# Reading an antibody interface on a peptidoglycan-binding protein

The target is a peptidoglycan-binding protein from Inconstantimicrobium porci, or possibly one domain of it. Its site spans helices and loops, combining exposed backbone, hydrophobic side chains and charges of both signs.

Target sequence: MPYTKAYTESRFDPVKIANDYLNGDSKKIKQLQYILQALGYSFDKIDGICGPKTTKYIGELQKELGLNVDYKFGPHTIEKALALIKENW

The binder is an antibody Fv that starts as: VH: EVQLLESGGGLVQPGGSLRLSCAASGFTKFELEDSWVRQAPGKGLEWVSAIRPSGALTYYADSVKGRFTISRDNSKNTLYLQMNSLRAEDTAVYYCVKFYGSLSGGELKYDYSWGRGTTVTVSS VL: QSVLTQPPSVSEAPGQRVTIACSGSSSNIGDYPVSWYQQLPGKAPTLLIYYNNQRASGVSDRFSGSKSGTSASLAISGLQSEDEADYYCAAEDGSLDLYVFGGGTKVTVL

The two are predicted to dock like this:
């Protein structure tokens, strides 16, 4: 679309939203990354850094779970993700 | 033991359509992703499309975007590839591929199961 | 024109070790795990290695994978005639949002 990429990126920053929500907590972010990996969202390494890849996966997981894609990995998203893992294991 | 059986291949003219099916049986595994991979005669492998278990996330190679549609029917354990506007370069064996996990000794293991393939020939 | 680059062929005598290089970029091998597939003549491919260096169930420990930077390698030790096959590397590519394959390497046992 003709919207400038700069306008969209400056106003909507999923990486910042996701990372701010997790408060930069490396241990919590690693736990998130392990949950994502168990559901097939691959990582080369689990580093506890909520960068662009982890953020993208949060959004994809939320879409797959039928949730609002807000990039906030909170209790509701965790509950549904763990339920899906438990259901298949 | 996961078993995958593709069907729906055949001879079709350029511009035509085919729908491939892949029936999965014998699995109770942790499904992670289904894919179609093709191999043109005498050539290497090309990942064509993928779909997540929910059906909500789909992925396509640029060469097939807008022409092919991947879908799945979880009630029938069946994966589909609708191929429209077929071209000669789509001629290939099409493999159904299932990515899944399982627990072995409390440890998560992964595998990709491949079907035997179904042949699509696009020729005038 | 494959996204990942492999040598077209490698050859070695029985019992020897052969390695297959797979070269990519930061958008694929540099940021995503590598898998390796074996395709025996006339057969569908089967998984050998996933997550860079994990052997699939039932795969001999003669097969090993490794990765450094944007390059990956498959090694086959104790080469046997039944190892004659085409071998493909693959990885997700973050800019393409799909898996990409190497061009394949034919292994010949001399």
């Amino acid at each position: 679309m003709p919207y400038t990429k700069a306008y969209t990126e400056s106003r909507f920053d999923p990486v910042k939203i996701a990372n701010d929500y997790l408060n930069g907590d490396s241990k919590k972010i690693k736990q998130l990354q392990y949950i994502l990996q168990a559901l097939g969202y691959s990582f080369d390494k689990i580093d506890g850094i909520c960068g662009p890849k982890t953020t993208k996966y949060i959004g994809e997981l939320q879409k797959e779970l039928g949730l609002n894609v807000d990039y906030k990995f909170g209790p509701h998203t965790i509950e549904k993700a763990l339920a899906l893992i438990k259901e298949n294991w | 033991e996961v078993q995958l059986l593709e069907s729906g291949g055949g001879l079709v003219q350029p511009g035509g359509s085919l729908r491939l099916s892949c029936a999965a049986s014998g699995f109770t595994k942790f499904e992670l992703e289904d894919s179609w991979v093709r191999q043109a005669p005498g050539k290497g492998l090309e990942w064509v499309s993928a779909i997540r278990p929910s059906g909500a996330l789909t992925y396509y190679a640029d060469s097939v975007k807008g022409r092919f549609t991947i879908s799945r029917d979880n009630s029938k354990n069946t994966l589909y590839l609708q191929m429209n506007s077929l071209r000669a370069e789509d001629t290939a064996v099409y493999y159904c591929v299932k990515f899944y996990g399982s627990l072995s000794g409390g440890e998560l293991k992964y595998d990709y199961s491949w079907g035997r393939g179904t042949t699509v020939t696009v020729s005038s | 024109q494959s996204v990942l680059t492999q040598p077209p062929s490698v050859s070695e005598a029985p019992g020897q070790r052969v390695t297959i290089a797979c070269s990519g970029s930061s958008s694929n091998i540099g940021d995503y795990p590598v898998s390796w597939y074996q395709q025996l003549p006339g057969k569908a491919p089967t998984l050998l290695i996933y997550y860079n260096n994990q052997r699939a169930s039932g795969v001999s420990d003669r097969f090993s994978g490794s990765k450094s930077g944007t390059s990956a390698s498959l090694a086959i030790s104790g080469l046997q005639s039944e190892d004659e096959a085409d071998y493909y590397c693959a990885a997700e590519d973050g800019s393409l949002d799909l898996y990409v394959f190497g061009g394949g390497t034919k292994v010949t046992v001399l």

All structures and binding effects here are computed predictions, not measurements. Binder residues carry H: for the heavy chain or L: for the light chain, and target residues have no prefix. Numbering is sequential along each chain. The starting design is the first running best.

## Design 1

Do L:Y32D and L:P33Y together weaken predicted binding? Yes, they do, so the starting design remains the running best.

In CDR-L1, L:D32 replaces packing against K53 with a salt bridge, while L:Y33 keeps contact with S42, F43 and D44 and adds hydrogen bonds to Q37 and the F43 backbone. However, L:D31 loses its own salt bridge to K53, and L:E92 its hydrogen bond to S42. The new contacts may merely displace useful ones.

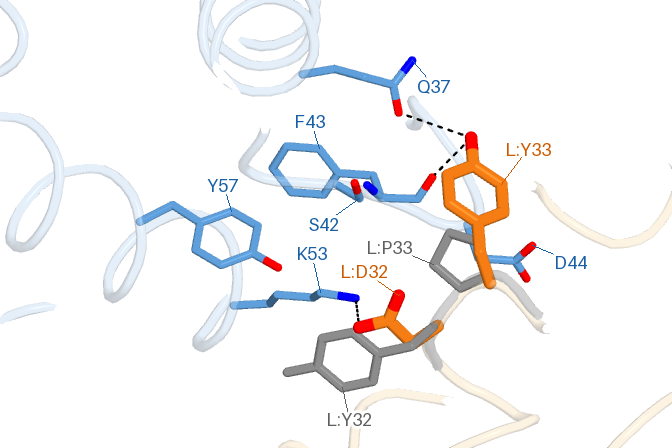
L:Y32D and L:P33Y near Q37, S42, F43, D44 and K53, with old side chains gray, new ones orange and target residues blue. In every panel, a dashed line is a polar contact in that particular model; a bond that most other predictions lack is treated as absent in the text.

## Design 2

Is the variant with H:F30L and H:L57V predicted to bind less or more avidly than the running best? More avidly, and both mutations carry forward.

In CDR-H1, phenylalanine touches A38, L39, N88 and W89, whereas leucine keeps only N88. In CDR-H2, H:V57 adds E64 to its contacts with E60 and K63. H:Y59 settles against E60, and H:R52 loses its salt bridge to E64. Smaller side chains may seat the loops better, though neither mutation can be credited alone.

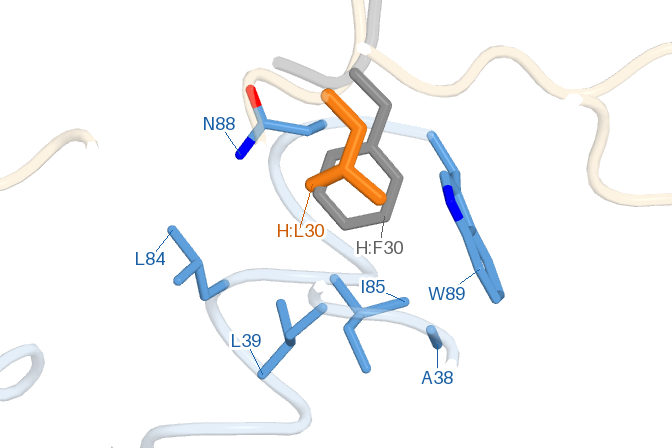
H:F30L beside A38, L39, N88 and W89.

## Design 3

True or false: H:R52E makes the antibody a weaker predicted binder? True, far weaker, and the mutation is dropped.

This CDR-H2 arginine hydrogen-bonds to the L39 backbone and lies against Y41 and E64. The variant cannot be placed reliably on the target, so its contacts are unknown. Glutamate cannot donate the same hydrogen bond, and E64 plausibly repels it.

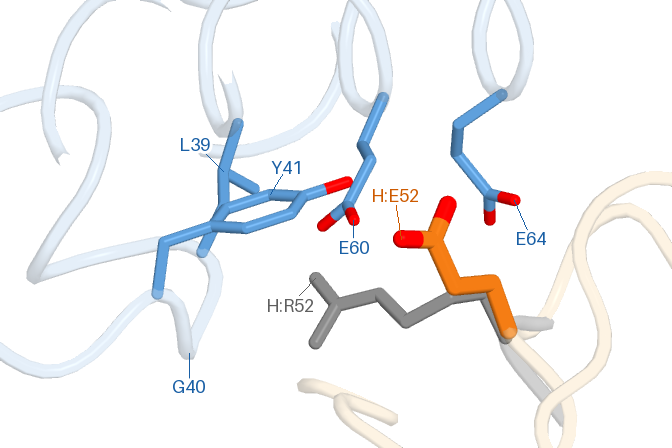
H:R52E laid onto the earlier design's pose, near L39, G40, Y41 and E64.

## Design 4

Where does the combination of H:L30N, H:L32W and H:R52Y belong: stronger binder, weaker binder or no change? It is predicted to be a much weaker binder, so the running best stands.

The mutations replace the leucine against N88, the leucine against L39 and G40, and the arginine bonded to the L39 backbone. No trustworthy bound arrangement emerges. Losing H:R52 may be enough, but the polar asparagine and bulky tryptophan could contribute.

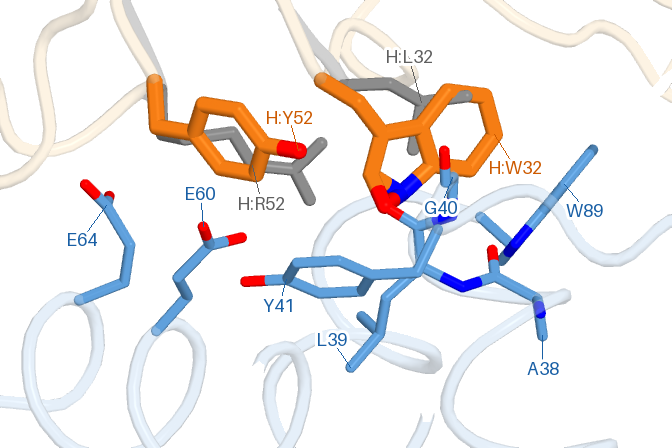
H:R52Y and H:L32W with L39, G40, Y41 and E64.

## Design 5

Would H:L108K leave the antibody binding any differently from the running best? Yes, it is modelled to bind more strongly, and the lysine is kept.

This CDR-H3 position retains W89 and gives up A38. Elsewhere, H:L30 gains contact with L39, H:R52 bonds to the G40 backbone and H:Y110 meets W89. Lysine can lay its hydrocarbon stem against tryptophan while its charge stays in water, which may let neighbouring residues fit more closely.

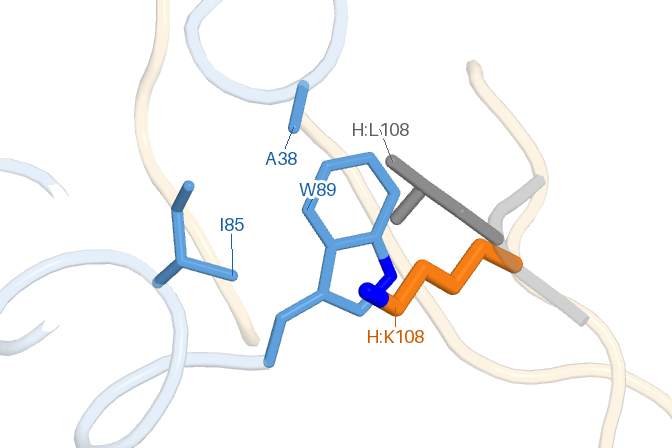
H:L108K beside A38, I85 and W89.

## Design 6

Is H:L30V expected to increase affinity for the target? No, a decrease is expected, and leucine stays.

In the running best, H:L30 touches L39, N88 and W89. Valine misses L39, and the hydrogen bonds from H:S54 to the E64 backbone and H:Y110 to the Q37 backbone disappear. Valine seems too short to span this patch.

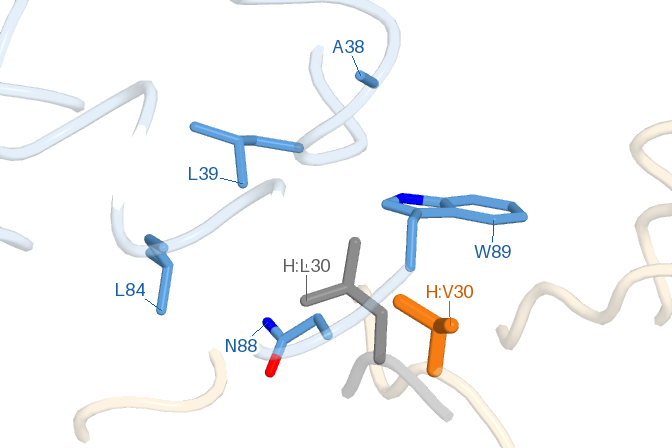
H:L30V near L39, N88 and W89.

## Design 7

Do H:V57L, H:K108L and H:Y110R weaken computed binding? Yes, they do, and none is retained.

H:L57 loses contact with E64, while H:L108 still touches W89. H:R110 preserves the bond to the Q37 backbone but lacks tyrosine's packing against W89. Contacts of H:L30 with L39 and H:R52 with G40 also go. Reversing earlier mutations may contribute, but that cannot be separated from losing the aromatic ring.

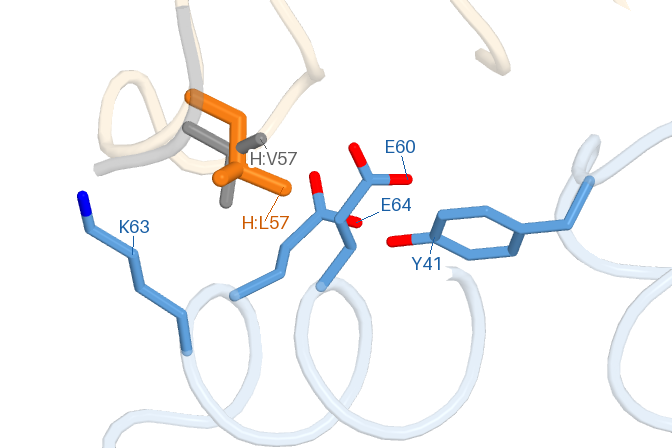
H:V57L among Y41, E60, K63 and E64.

## Design 8

With H:G101R, H:Y112A and L:Y32M, does the modelled antibody bind less or more avidly? More avidly, making this the new running best.

In CDR-H3, glycine only grazes W89, whereas H:R101 rests against A38 and hydrogen-bonds to the backbones of Q37 and A38. Arginine is well suited to reaching exposed carbonyls. L:M32 keeps K53 and adds S42, while neither H:Y112 nor H:A112 contacts the target steadily.

H:A56 gains K63, but H:Y110 releases Q37 and W89, and H:R52 loses its L39 bond. The new backbone bonds could explain the gain, although no mutation is isolated.

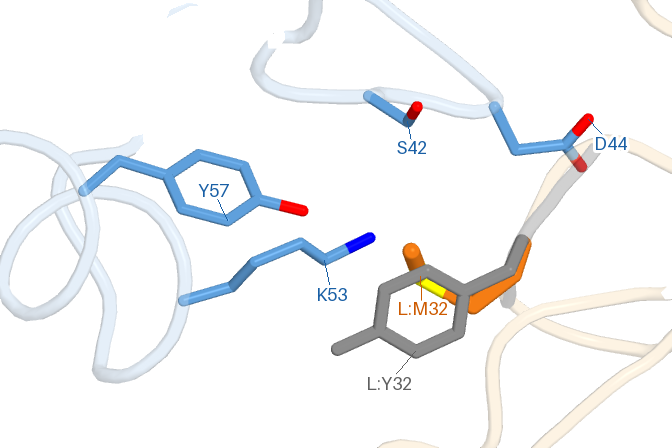
L:Y32M near S42, D44, K53 and Y57.

## Design 9

True or false: H:L30F with H:G55R gives a weaker predicted binder? True, by a large margin, so both are discarded.

Phenylalanine adds I85 and W89 to leucine's contacts with L39 and N88. H:G55 only brushes E64, and its arginine replacement finds no steady partner. Next door, H:S54 loses backbone-mediated hydrogen bonds with E64, although H:R52 regains its salt bridge. Glycine may permit a CDR-H2 turn that arginine strains, but either mutation could be responsible.

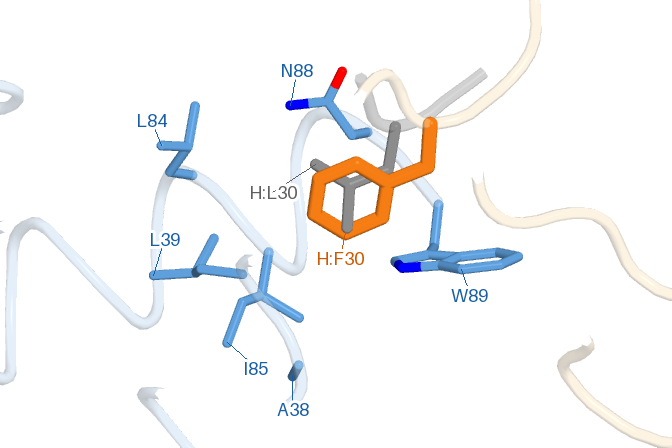
H:L30F beside L39, I85, N88 and W89.

## Design 10

Which bin fits H:L32E with H:P53E: stronger binder, weaker binder or no change? Far weaker in the prediction, leaving the running best unchanged.

H:E32 keeps G40 but loses the hydrophobic contact with L39. H:E53, like the proline, scarcely reaches E64, and H:S54 again loses hydrogen bonds there. New polar contacts from H:R52 do not rescue the design. Added acids probably suit neither the nonpolar L39 nor the acidic E64.

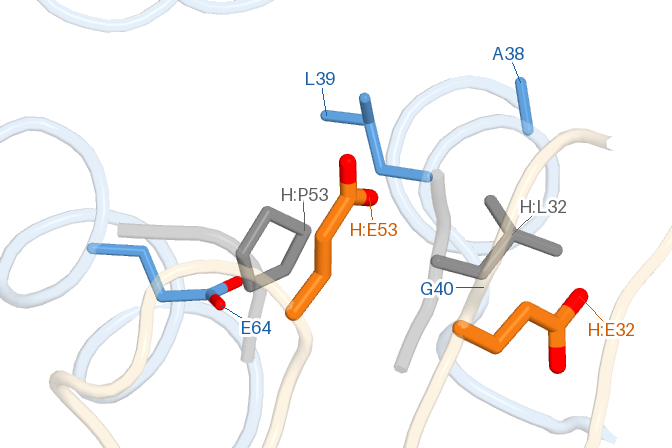
H:L32E and H:P53E with A38, L39, G40 and E64.

## Design 11

Would H:R52M change how the antibody binds the target? Yes, it is predicted to bind far more weakly, so arginine stays.

Methionine still lies against Y41 but loses E64 and the hydrogen bond to the G40 backbone. Since a neutral replacement also fares badly, repulsion is not the only way to lose here. The arginine's positive, hydrogen-bonding tip appears to matter in itself.

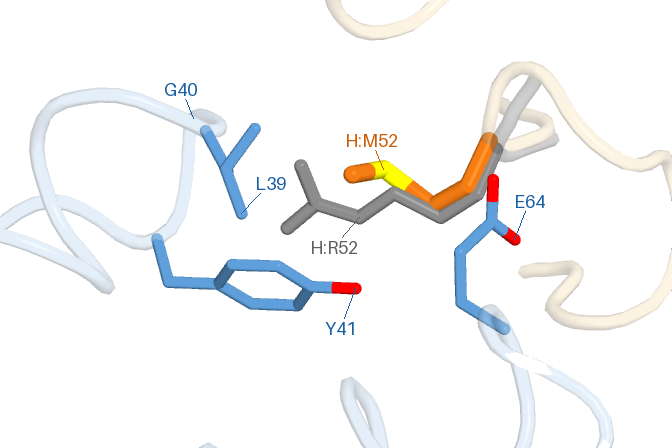
H:R52M near L39, G40, Y41 and E64.

## Design 12

Are H:R52A and H:S54T expected to increase affinity? No, a large decrease is expected, and neither carries forward.

Threonine retains a hydroxyl and reproduces serine's contacts with E64. Alanine touches E64 but reaches neither G40 nor Y41, while H:A56 loses K63 and H:V57 loses E60. Given the other replacements of H:R52, the missing arginine is the likelier cause.

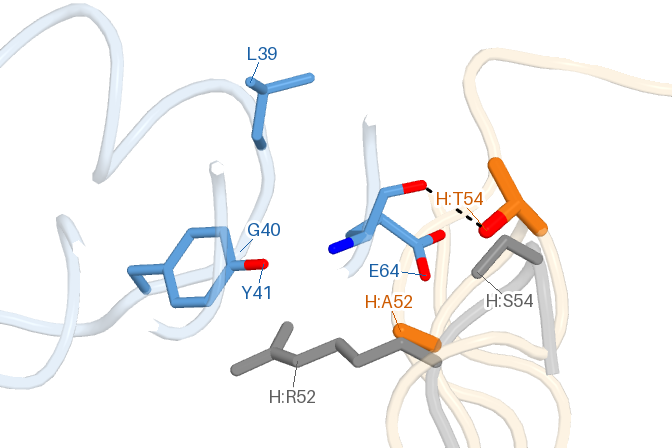
H:R52A and H:S54T beside G40, Y41 and E64.

## Design 13

Do L:D31K and L:M32H weaken modelled binding? Yes, and the running best holds.

L:K31 keeps its backbone hydrogen bond to K53 but forfeits the salt bridge, putting like charges near each other. L:H32 hydrogen-bonds to K53 and loses S42. Among other shifts, H:Y110 replaces H:R101 at the Q37 backbone. The result suggests that K53 prefers an acidic partner at L:31, though histidine may share the cost.

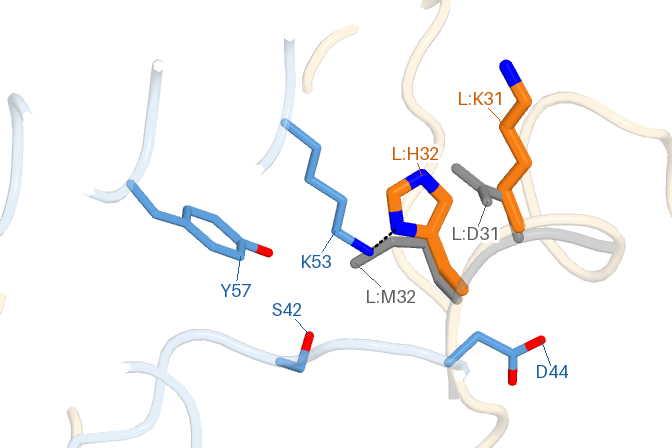
L:D31K and L:M32H with S42, D44, K53 and Y57.

## Design 14

Is the variant carrying H:K108M, L:P33V and L:Y51E computed to bind less or more avidly? Less avidly, so it is set aside.

Methionine maintains contact with W89. Valine only skims S42, F43 and D44, where proline sits snugly, and L:E51 loses tyrosine's contact with Q37. The salt bridge from L:D31 to K53 also breaks. Proline's rigidity may help position CDR-L1, but it is not tested alone.

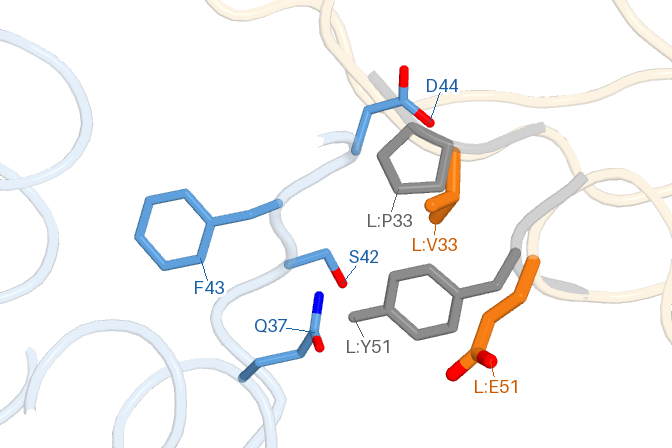
L:P33V and L:Y51E near Q37, S42, F43 and D44.

## Design 15

True or false: L:Y51M makes the antibody a weaker binder? False; predicted binding barely shifts, and the running best keeps its tyrosine.

In CDR-L2, tyrosine rests against Q37, whereas methionine makes only glancing contact with Q37 and F43. The ring's packing therefore seems to contribute little.

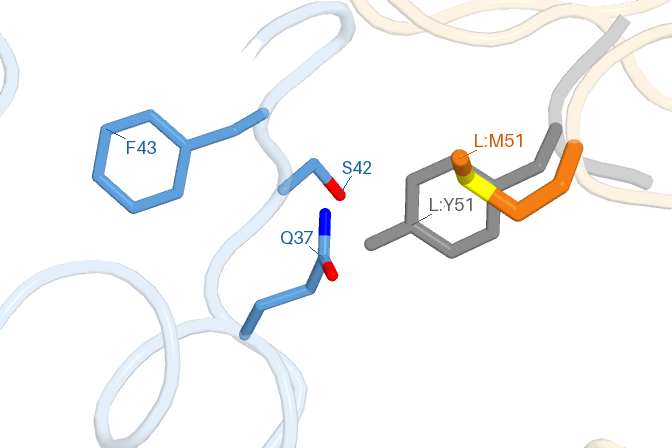
L:Y51M beside Q37, S42 and F43.

## Design 16

How should H:R101L, H:K108L and L:D31N together be sorted: stronger binder, weaker binder or no change? As a much weaker predicted binder, which is not kept.

H:L101 cannot reproduce arginine's bonds to the Q37 and A38 backbones and hardly meets A38. L:N31 loses both the salt bridge and the backbone bond to K53, merely brushing D44. H:L108 still touches W89. Removing polar anchors from both chains probably explains the drop, though their shares are unknown.

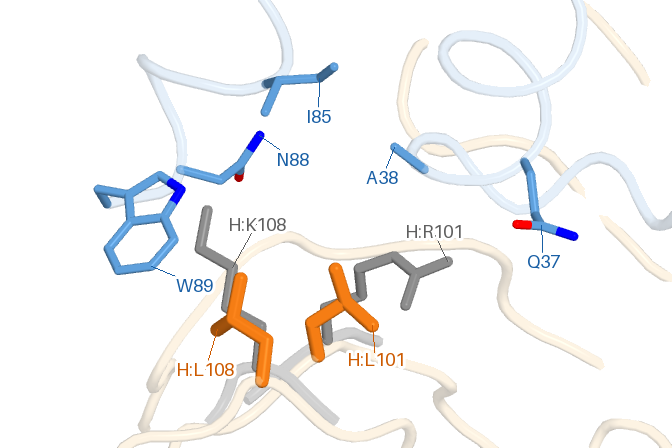
H:R101L and H:K108L with Q37, A38, N88 and W89.

## What the target wants

The overall best is design 8, predicted to bind far better than the start. It carries H:F30L, H:L57V, H:G101R, H:L108K, H:Y112A and L:Y32M, and its interface is modelled with confidence.

Final sequence: VH: EVQLLESGGGLVQPGGSLRLSCAASGFTKLELEDSWVRQAPGKGLEWVSAIRPSGAVTYYADSVKGRFTISRDNSKNTLYLQMNSLRAEDTAVYYCVKFYRSLSGGEKKYDASWGRGTTVTVSS VL: QSVLTQPPSVSEAPGQRVTIACSGSSSNIGDMPVSWYQQLPGKAPTLLIYYNNQRASGVSDRFSGSKSGTSASLAISGLQSEDEADYYCAAEDGSLDLYVFGGGTKVTVL

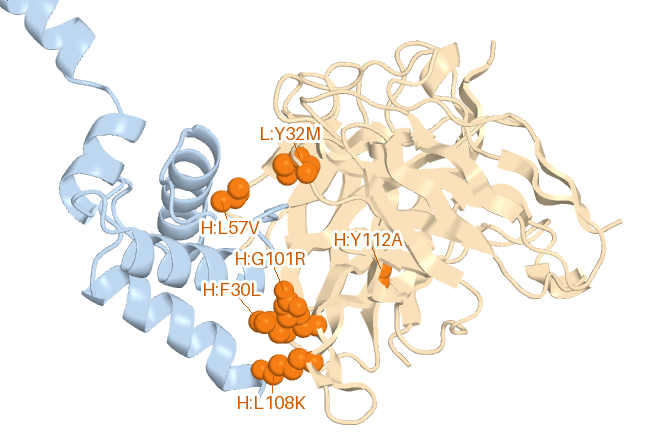
The final complex, with the target pale blue, the binder pale orange and side chains that differ from the start as orange spheres.

The predictions most clearly favor arginine at H:52, bonding to the G40 backbone and lying against Y41 and E64. Single mutations also support leucine over valine at H:30, by L39 and N88, and lysine over leucine at H:108, by W89.

Combined mutations point less firmly to arginine at H:101 for the Q37 and A38 backbones, hydrophobic leucine at H:32 for L39, and compact H:S54, H:G55 and H:V57 along the E64 helix. On the light chain, they favor acidic L:D31 and flexible L:M32 at K53, with rigid L:P33 against the S42–D44 loop.

The predictions argue against replacing H:R52, adding acids near L39 and E64, or gaining new contacts at the expense of H:S54's hydrogen bonds to E64 or L:D31's salt bridge to K53.